Binder design against a bacterial XRE family transcriptional regulator, one mutant at a time

The target is an XRE family transcriptional regulator from bacteria, possibly a single domain of it: MPLGETISAARKKLGYSQKELAEKLMKDEGGAISAQYLNDIEHDRRQPSSESLLRRLAEVLEIPIEVLLYQVGQLPADVRGQNASPERIQAAYQAFRRNIEG
The starting minibinder, which serves as the first template: SDNMTAEQIDDAGMDIIDQMELAGVEFSEEGADEEDDSLVNLLRRMKRAPKAYRNGGRNNPRIIRKMRRTLRKLRRLLA

Modelled complex:
């Protein structure tokens, strides 16, 4: 499932309009993201600009961060920065799979 | 078309709300009048989570029919 669809579905389940959700999402440099930027993300025209924003989305929408990381094609930052063994890499993908598959 | 579930009705209604808010239409959930079919009031009725669900939950047929009518009126008005 595309990232935008996941975000849109979770947002609507919580009863937030895009404007309301955007007001809860602070940029690293301060200030809330715009409703237009969130609309672009939900239509897969843009991706969230940082992992920090992605984690805030996951937190507000009550989505496991691994779901959103998988959908953007990234491993968590703490795993990416390590000299990870094949076993640790496999465990990271298994964690993503468990969270997506239920 | 008329076989939409409550979830589908709410989803379609939120899509309309999102587009109106991006276009700069401002409204609040307060003051929603069940008898006023103006654009702003229809948006208020749609955005206000159906608090009337307290009598039967989100599967109450009367509430679903009411929300379906609201969505239809919005779509007609915005066509």
């Amino acid at each position: 499932m595309p990232l935008g669809e996941t975000i849109s579905a979770a947002r609507k389940k919580l009863g937030y309009s895009q404007k309301e959700l955007a007001e809860k999402l602070m940029k690293d440099e301060g200030g809330a993201i715009s409703a237009q930027y969130l609309n672009d993300i939900e239509h897969d025209r843009r991706q969230p600009s940082s992992e920090s924003l992605l984690r805030r989305l996951a937190e507000v929408l009550e989505i496991p961060i691994e779901v959103l990381l998988y959908q953007v094609g990234q491993l968590p930052a703490d795993v990416r920065g390590q000299n990870a063994s094949p076993e640790r890499i496999q465990a990271a993908y298994q964690a993503f799979r468990r969270n997506i598959e239920g | 078309s008329d076989n939409m579930t409550a979830e589908q009705i709410d989803d379609a209604g939120m899509d309309i709300i999102d587009q109106m808010e991006l276009a700069g239409v401002e409204f609040s959930e307060e003051g929603a009048d069940e008898e006023d079919d103006s654009l702003v009031n229809l948006l208020r009725r749609m955005k206000r989570a159906p608090k009337a669900y307290r009598n039967g939950g989100r599967n109450n047929p009367r509430i679903i029919r009411k929300m379906r009518r609201t969505l239809r009126k919005l779509r007609r008005l915005l066509a």
None of the proteins described here has been made or tested; the structures, like the effects on binding, are computed.

What happens when two positions in the binder's first helix change together, Asp11→Asn/Met14→Phe?
Prediction: the mutant comes out far behind the template, which stays as it was. In the template, binder Asp11 lies against target Lys12 and forms a salt bridge with it, while binder Met14 rests on target Lys12, Gly15, Tyr16 and Ser17. For the mutant, the model finds no docked arrangement it can trust. Asn11 is neutral, so losing the attraction to Lys12 may contribute, but the two mutations cannot be separated here.

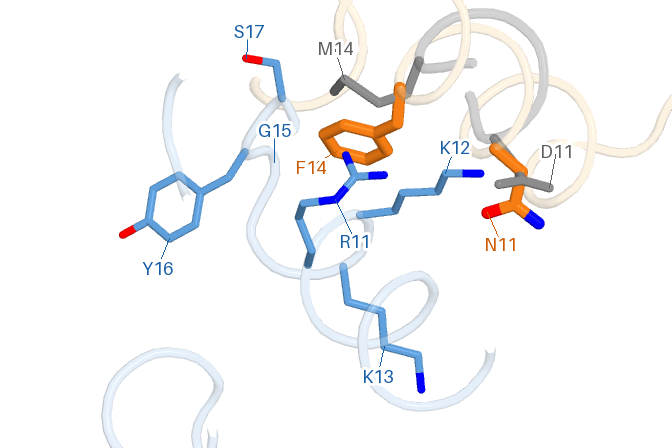
The Met14→Phe/Asp11→Asn mutant laid onto the template's pose, with the old side chains in gray, the new ones in orange and target residues Arg11, Lys12, Lys13, Gly15, Tyr16 and Ser17 in blue. Only one of the repeated predictions is pictured each time, with dashes for its possible hydrogen bonds; the text follows the consensus of the predictions, so the two can differ.

Further along the same helix, what does Glu21→Trp/Leu22→Gln do?
Prediction: this pair is predicted to be strongly deleterious, and neither mutation is kept. Binder Glu21 hydrogen-bonds to target Ser17 and lies along target Lys19; binder Leu22 covers target Ala35, Gln36 and Asn39. The mutant has no reliable predicted placement. A likely reason is a mismatch of polarity, since Trp removes a negative charge beside a lysine and Gln puts a polar group where a greasy one sat.

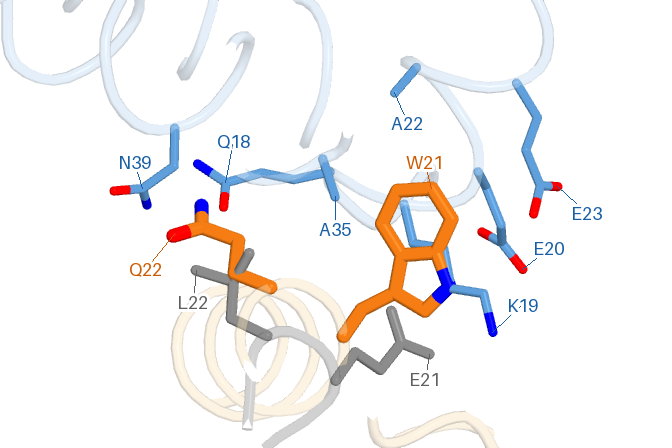
Glu21→Trp/Leu22→Gln laid onto the template's pose, near target residues Gln18, Lys19, Glu20, Ala22, Glu23, Ala35 and Asn39.

Can two glutamates of the first helix give up their charge, as in Glu7→Gln/Glu21→Gln?
Prediction: predicted affinity decreases by a large margin, and the template is unchanged. Binder Glu7 has no lasting contact with the target, whereas Glu21 has its hydrogen bond to target Ser17 and its contact with Lys19. The modelled complex becomes uncertain. Gln is close to Glu in size but neutral, so a weaker pull on Lys19 is a plausible cause, though Glu7 changes too.

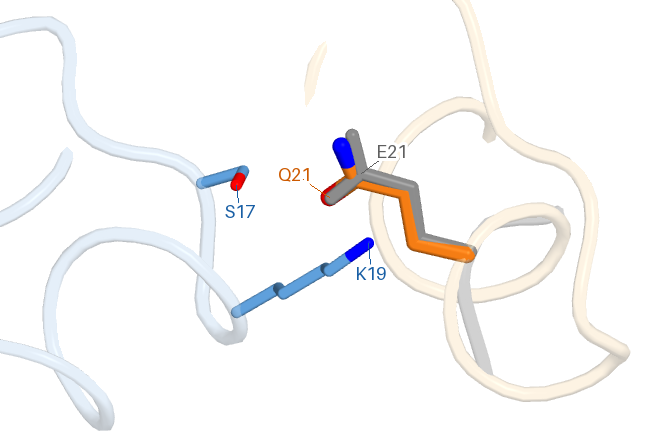
Glu21→Gln laid onto the template's pose, with target residues Ser17 and Lys19.

What if only Gln19, also in the first helix, is replaced: Gln19→His?
Prediction: the mutant comes out behind the template, by a clear but not extreme margin, and the mutation is dropped. Binder Gln19 makes only marginal contact with target Asn39, and the model is not confident about where His19 ends up. So slight a contact does not explain the loss.

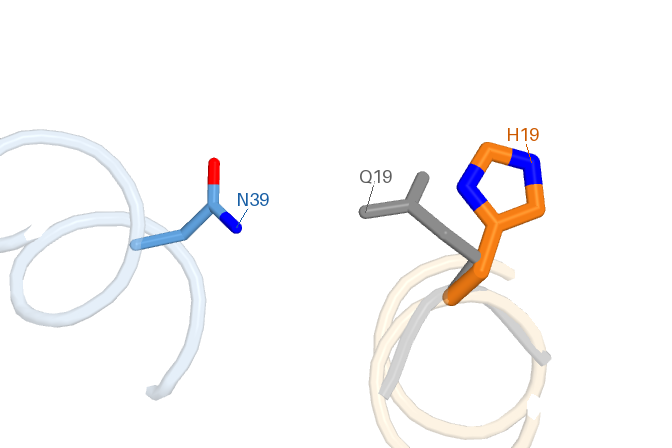
Gln19→His in close-up, with target residue Asn39.

And if the same position turns greasy while its neighbor changes shape, Gln19→Leu/Leu22→Ile?
Prediction: the pair is predicted to be highly damaging, and the template stands. Gln19 has little to lose, but Leu22 covers target Ala35, Gln36 and Asn39, and the mutant's docking can no longer be modelled with confidence. Ile is as greasy as Leu but branches closer to the backbone, so shape may matter at position 22; the change at 19 could equally be involved.

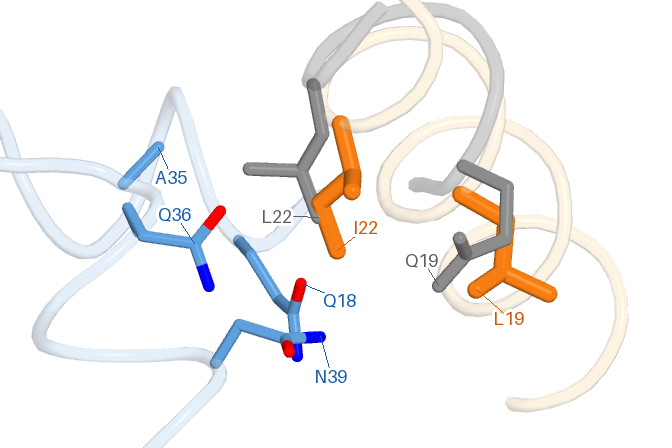
Leu22→Ile/Gln19→Leu laid onto the template's pose, with target residues Gln18, Ala35, Gln36 and Asn39.

In the loop after the first helix, what follows from shortening an acid, Glu29→Asp?
Prediction: this mutation is predicted to impair binding, plainly though not drastically, and Glu29 remains. Binder Glu29 sits near target Glu20, a pairing of like charges that should be mildly unfavorable. Asp keeps that charge, and the mutant's placement is uncertain, so the contacts do not account for the drop.

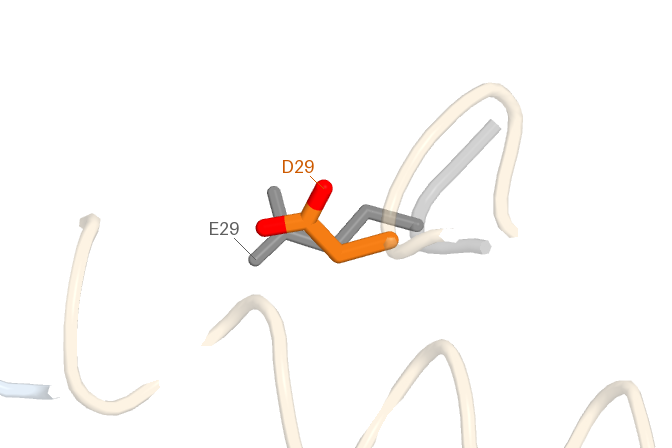
Glu29→Asp in close-up, where no target residue is close enough to be drawn.

Back in the first helix, what does a pair of larger side chains do, Met14→Phe/Ala23→Leu?
Prediction: predicted affinity falls steeply, and the template keeps Met14 and Ala23. Met14 rests on target Lys12, Gly15, Tyr16 and Ser17; Ala23 has no lasting contact with the target. The model loses its grip on how the mutant docks. Added bulk may be hard to fit, but nothing shows which of the two side chains is responsible.

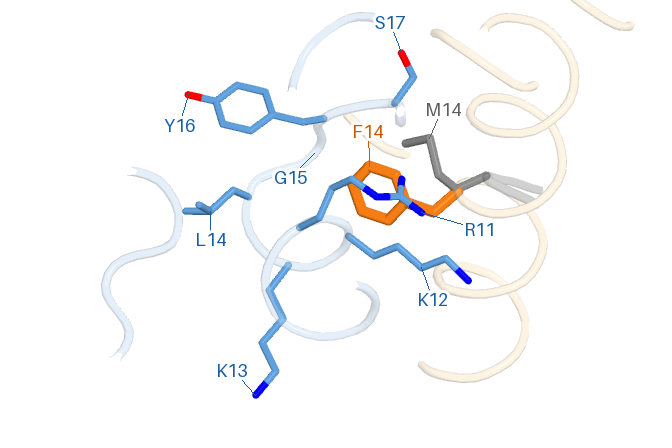
Met14→Phe laid onto the template's pose, with target residues Arg11, Lys12, Lys13, Leu14, Gly15, Tyr16 and Ser17.

How does the first helix respond to Glu7→Asp/Asp10→Tyr?
Prediction: the pair is predicted to be beneficial, and both mutations enter the template. Position 7 touches nothing on the target before or after. Position 10 goes from no lasting contact to a useful one: the Tyr10 side chain hydrogen-bonds to the backbone of target Lys12 and lies against that residue. There is a price, as binder Asp11 loses its salt bridge with Lys12 and Met14 loses its contacts with Tyr16 and Ser17. The gain probably comes from the aromatic, hydrogen-bonding Tyr, although the mutations were not tried apart.

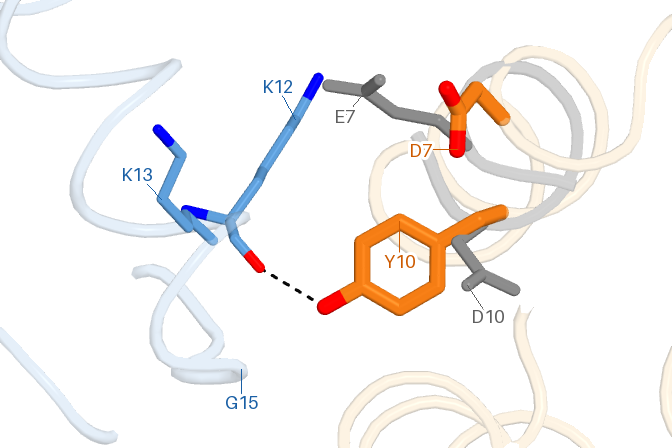
Asp10→Tyr/Glu7→Asp in close-up, with target residues Lys12, Lys13 and Gly15.

With Tyr10 in place, can two nearby acids change, Asp15→Tyr/Glu21→Asp?
Prediction: the mutant comes out far behind, and neither mutation is carried forward. Binder Asp15 forms a salt bridge with target Lys12, and Glu21 serves target Ser17 and Lys19. No dependable docked arrangement is predicted for the mutant. Tyr cannot replace the negative charge of Asp15, and Asp at 21 keeps its charge but is shorter; either could contribute.

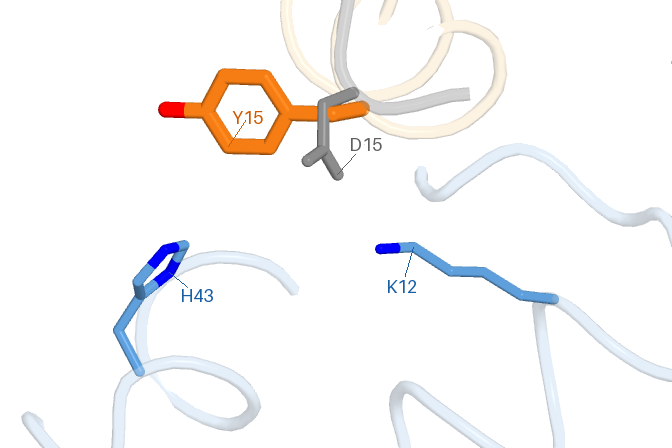
Asp15→Tyr laid onto the template's pose, with target residues Lys12 and His43.

What does a single mutation in the second helix do, Pro50→Gln?
Prediction: predicted affinity increases by a large margin, and Gln50 joins the template. Pro50 only grazes target Gly15, and Gln50 has no lasting contact at all, so the benefit is not a new contact of its own. Elsewhere, Met14 settles again on target Gly15, Tyr16 and Ser17, while binder Arg54 gives up its contact with Leu14. Proline fits poorly inside a helix, so removing it may let the binder hold a better shape.

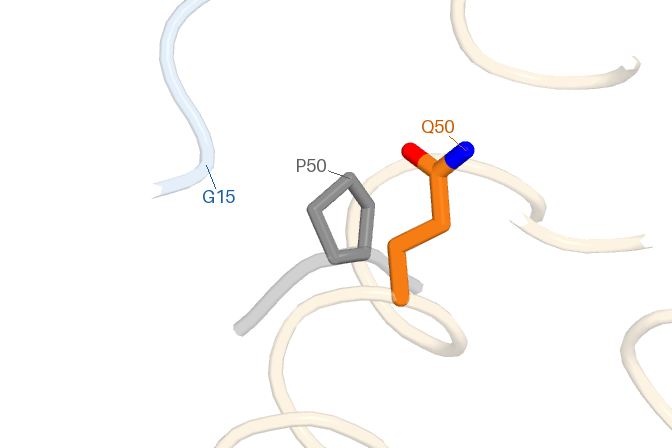
Pro50→Gln in close-up, with target residue Gly15.

On this new template, what becomes of Asp18→Ile/Leu22→Val in the first helix?
Prediction: the pair is predicted to be severely deleterious, and both original residues stay. Binder Asp18 forms a salt bridge with target Arg11, and its side chain hydrogen-bonds to the backbone of target Gln18, which it also touches. Leu22 covers Ala35, Gln36 and Asn39. The mutant's placement is unreliable. Ile can supply neither the charge nor the hydrogen bond, and Val is smaller than Leu, but their shares cannot be told apart.

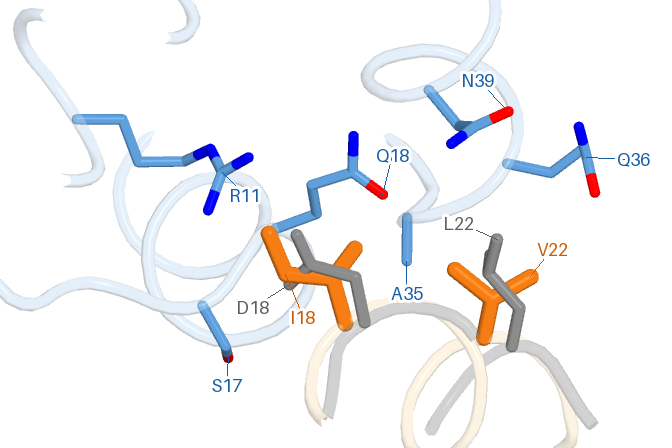
Leu22→Val/Asp18→Ile laid onto the template's pose, with target residues Arg11, Ser17, Gln18, Ala35, Gln36 and Asn39.

How does Phe fare at position 14 this time, alongside a change near the chain's start: Asp2→Glu/Met14→Phe?
Prediction: this mutant comes out ahead, and both mutations enter the template. Position 2, in a loop, has no lasting contact with the target either way. Phe14 rests on the same target residues as Met14 did: Lys12, Gly15, Tyr16 and Ser17. A broad aromatic ring may cover that patch better, though Asp2→Glu came along and could matter. The earlier losses with Phe14 came with other partners and on earlier templates, so they do not condemn Phe itself.

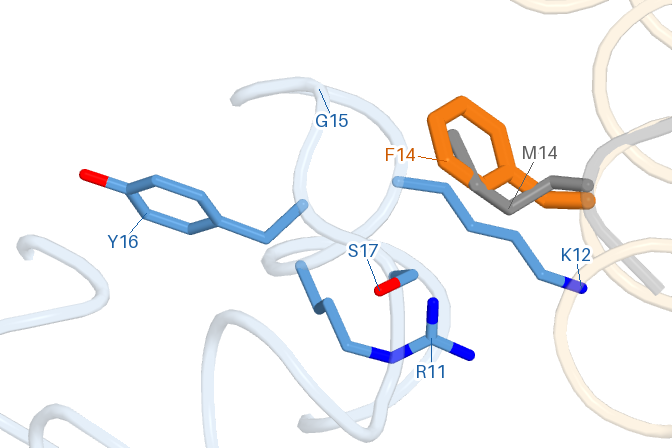
Met14→Phe in close-up, with target residues Arg11, Lys12, Gly15, Tyr16 and Ser17.

Are close relatives acceptable in the middle of the first helix, as in Asp18→Glu/Leu22→Met?
Prediction: predicted affinity drops sharply, and the template is unchanged. Asp18 engages target Arg11 and Gln18, Leu22 engages Ala35, Gln36 and Asn39, and the mutant gives no trustworthy complex. Glu keeps the charge but is longer, and Met is greasy but more flexible, so size and shape may count here as well as chemical type.

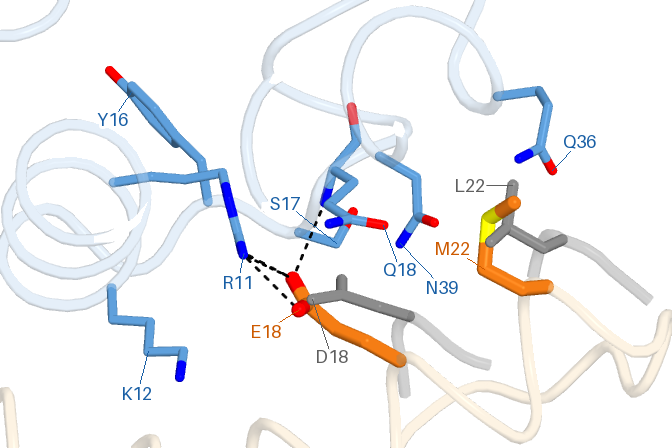
Asp18→Glu/Leu22→Met in close-up, with target residues Arg11, Lys12, Tyr16, Ser17, Gln18, Gln36 and Asn39.

What if the recently gained Tyr10 changes along with an acid, Tyr10→Arg/Asp15→Phe?
Prediction: the pair is predicted to be very damaging, and Tyr10 and Asp15 remain. Tyr10 hydrogen-bonds to the backbone of target Lys12 and lies against it, and Asp15 forms a salt bridge with the same lysine. The mutant's docking is unresolved. Charge offers a simple reading: Arg brings a positive group towards a lysine while Phe removes a negative one.

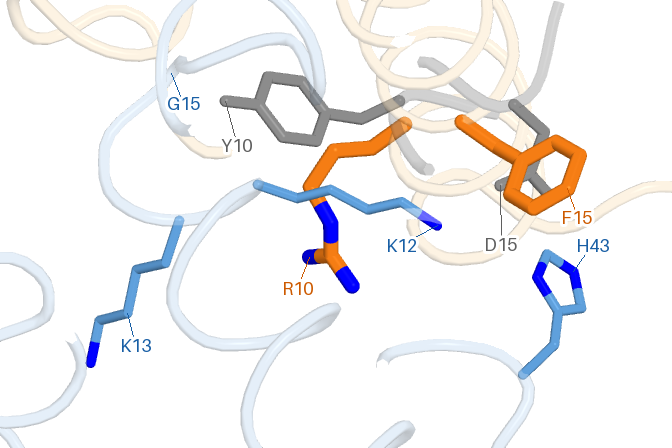
Asp15→Phe/Tyr10→Arg laid onto the template's pose, with target residues Lys12, Lys13, Gly15 and His43.

Could two aromatic residues serve instead, Asp15→Tyr/Leu22→Trp?
Prediction: the mutant comes out far behind the template, and both mutations are dropped. Here the model does show where the side chains go. Tyr15 has no lasting contact with the target, so the salt bridge to Lys12 is gone, and Trp22 still covers Ala35 and Gln36 but no longer Asn39. Losing the charge pair probably hurts, and Trp may be too bulky to sit as Leu does.

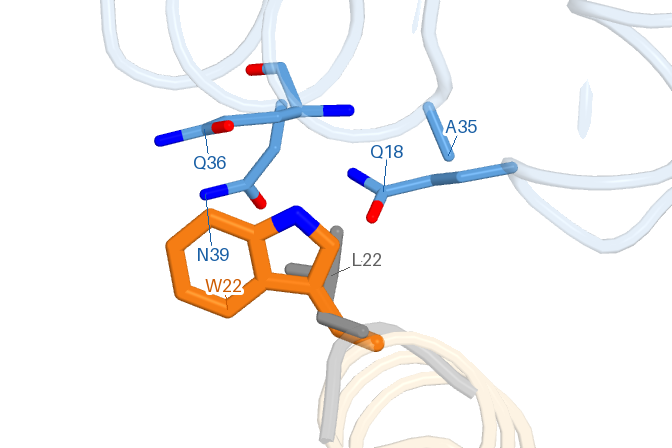
Leu22→Trp in close-up, with target residues Gln18, Ala35, Gln36 and Asn39.

What does reversing one charge do, with nothing else altered: Glu21→Arg?
Prediction: this single mutation is predicted to impair binding badly, and Glu21 stays. The template's Glu21 hydrogen-bonds to target Ser17 and lies along Lys19, while Arg21 has no settled position in the model. Arg and Lys are both positive, so repulsion is the likely reason. With no partner mutation, the loss belongs to position 21.

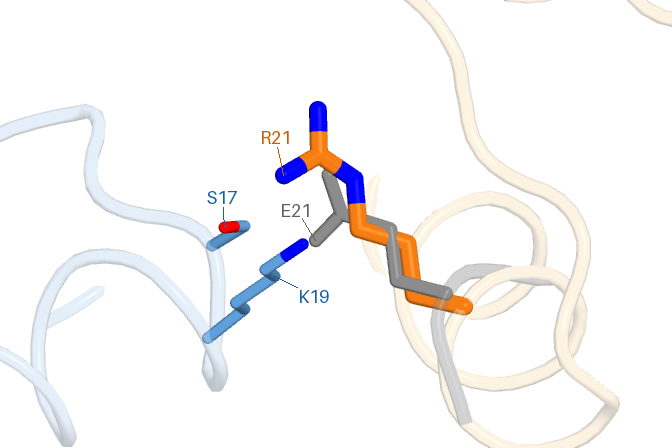
Glu21→Arg in close-up, with target residues Ser17 and Lys19.

And what does a greasy residue do on its own at position 18, Asp18→Leu?
Prediction: the mutation is predicted to be strongly disadvantageous, and Asp18 is kept. It takes away the salt bridge with target Arg11 and the hydrogen bond to the backbone of target Gln18, and the mutant has no confident placement. Leu has neither charge nor hydrogen-bonding group in its side chain, which fits the result. This loss, too, can be assigned to one position.

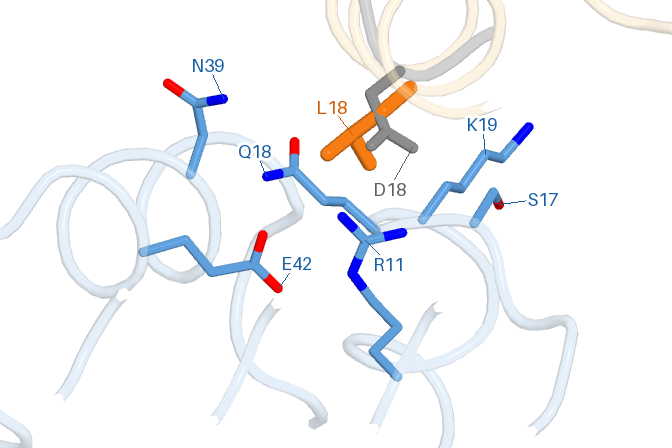
Asp18→Leu laid onto the template's pose, with target residues Arg11, Ser17, Gln18, Lys19, Asn39 and Glu42.

The best design overall is therefore the template that carries Asp2→Glu, Glu7→Asp, Asp10→Tyr, Met14→Phe and Pro50→Gln. It is predicted to bind far better than the starting design, and its modelled interface is confident: SENMTADQIYDAGFDIIDQMELAGVEFSEEGADEEDDSLVNLLRRMKRAQKAYRNGGRNNPRIIRKMRRTLRKLRRLLA

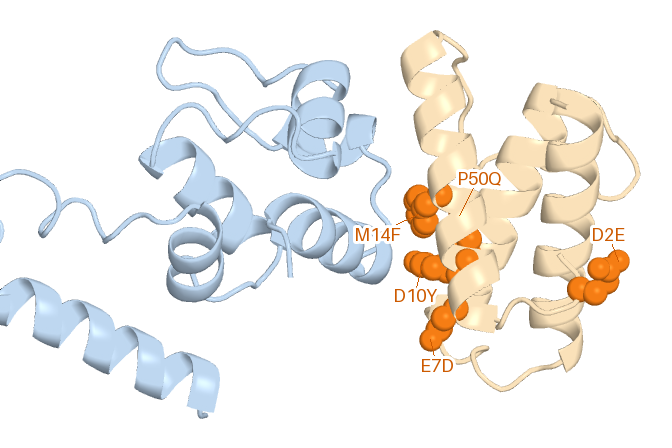
The whole final complex, with the target in pale blue, the binder in pale orange and the side chains that differ from the start as orange spheres.

What does this target want from a binder? The predictions favor a first helix that presents acids to the target's basic residues and greasy or aromatic side chains to the surfaces between them. Position 18 should be Asp, facing target Arg11 and Gln18: Leu alone fails badly, and Ile and Glu fail in company. Position 21 should be Glu, facing Ser17 and Lys19: Arg alone fails badly, and Trp, Gln and Asp fail in pairs. Asp15, paired with Lys12, looks worth keeping, since Tyr and Phe both lose there, though always beside another mutation.

For the greasy contacts, Leu is the favored choice at position 22, over Ala35, Gln36 and Asn39. Gln, Ile, Val, Met and Trp all lose, but never alone, so this is a strong hint and not proof. Position 14 suits a large greasy side chain over Lys12, Gly15, Tyr16 and Ser17; Phe is favored in the final setting, after losing in two earlier combinations. Tyr at position 10 appears to add a good contact with Lys12.

In the second helix, Lys47 forms a salt bridge with target Glu20 and was never varied, so its importance is untested. The gain from Pro50→Gln, the clearest single improvement, suggests avoiding proline within that helix even where it scarcely meets the target. Also best avoided are positive charges facing Lys19, greasy replacements for Asp18, and the assumption that a residue with few contacts is free to change: Gln19→His and Glu29→Asp are both predicted to weaken binding, for reasons the contacts do not reveal.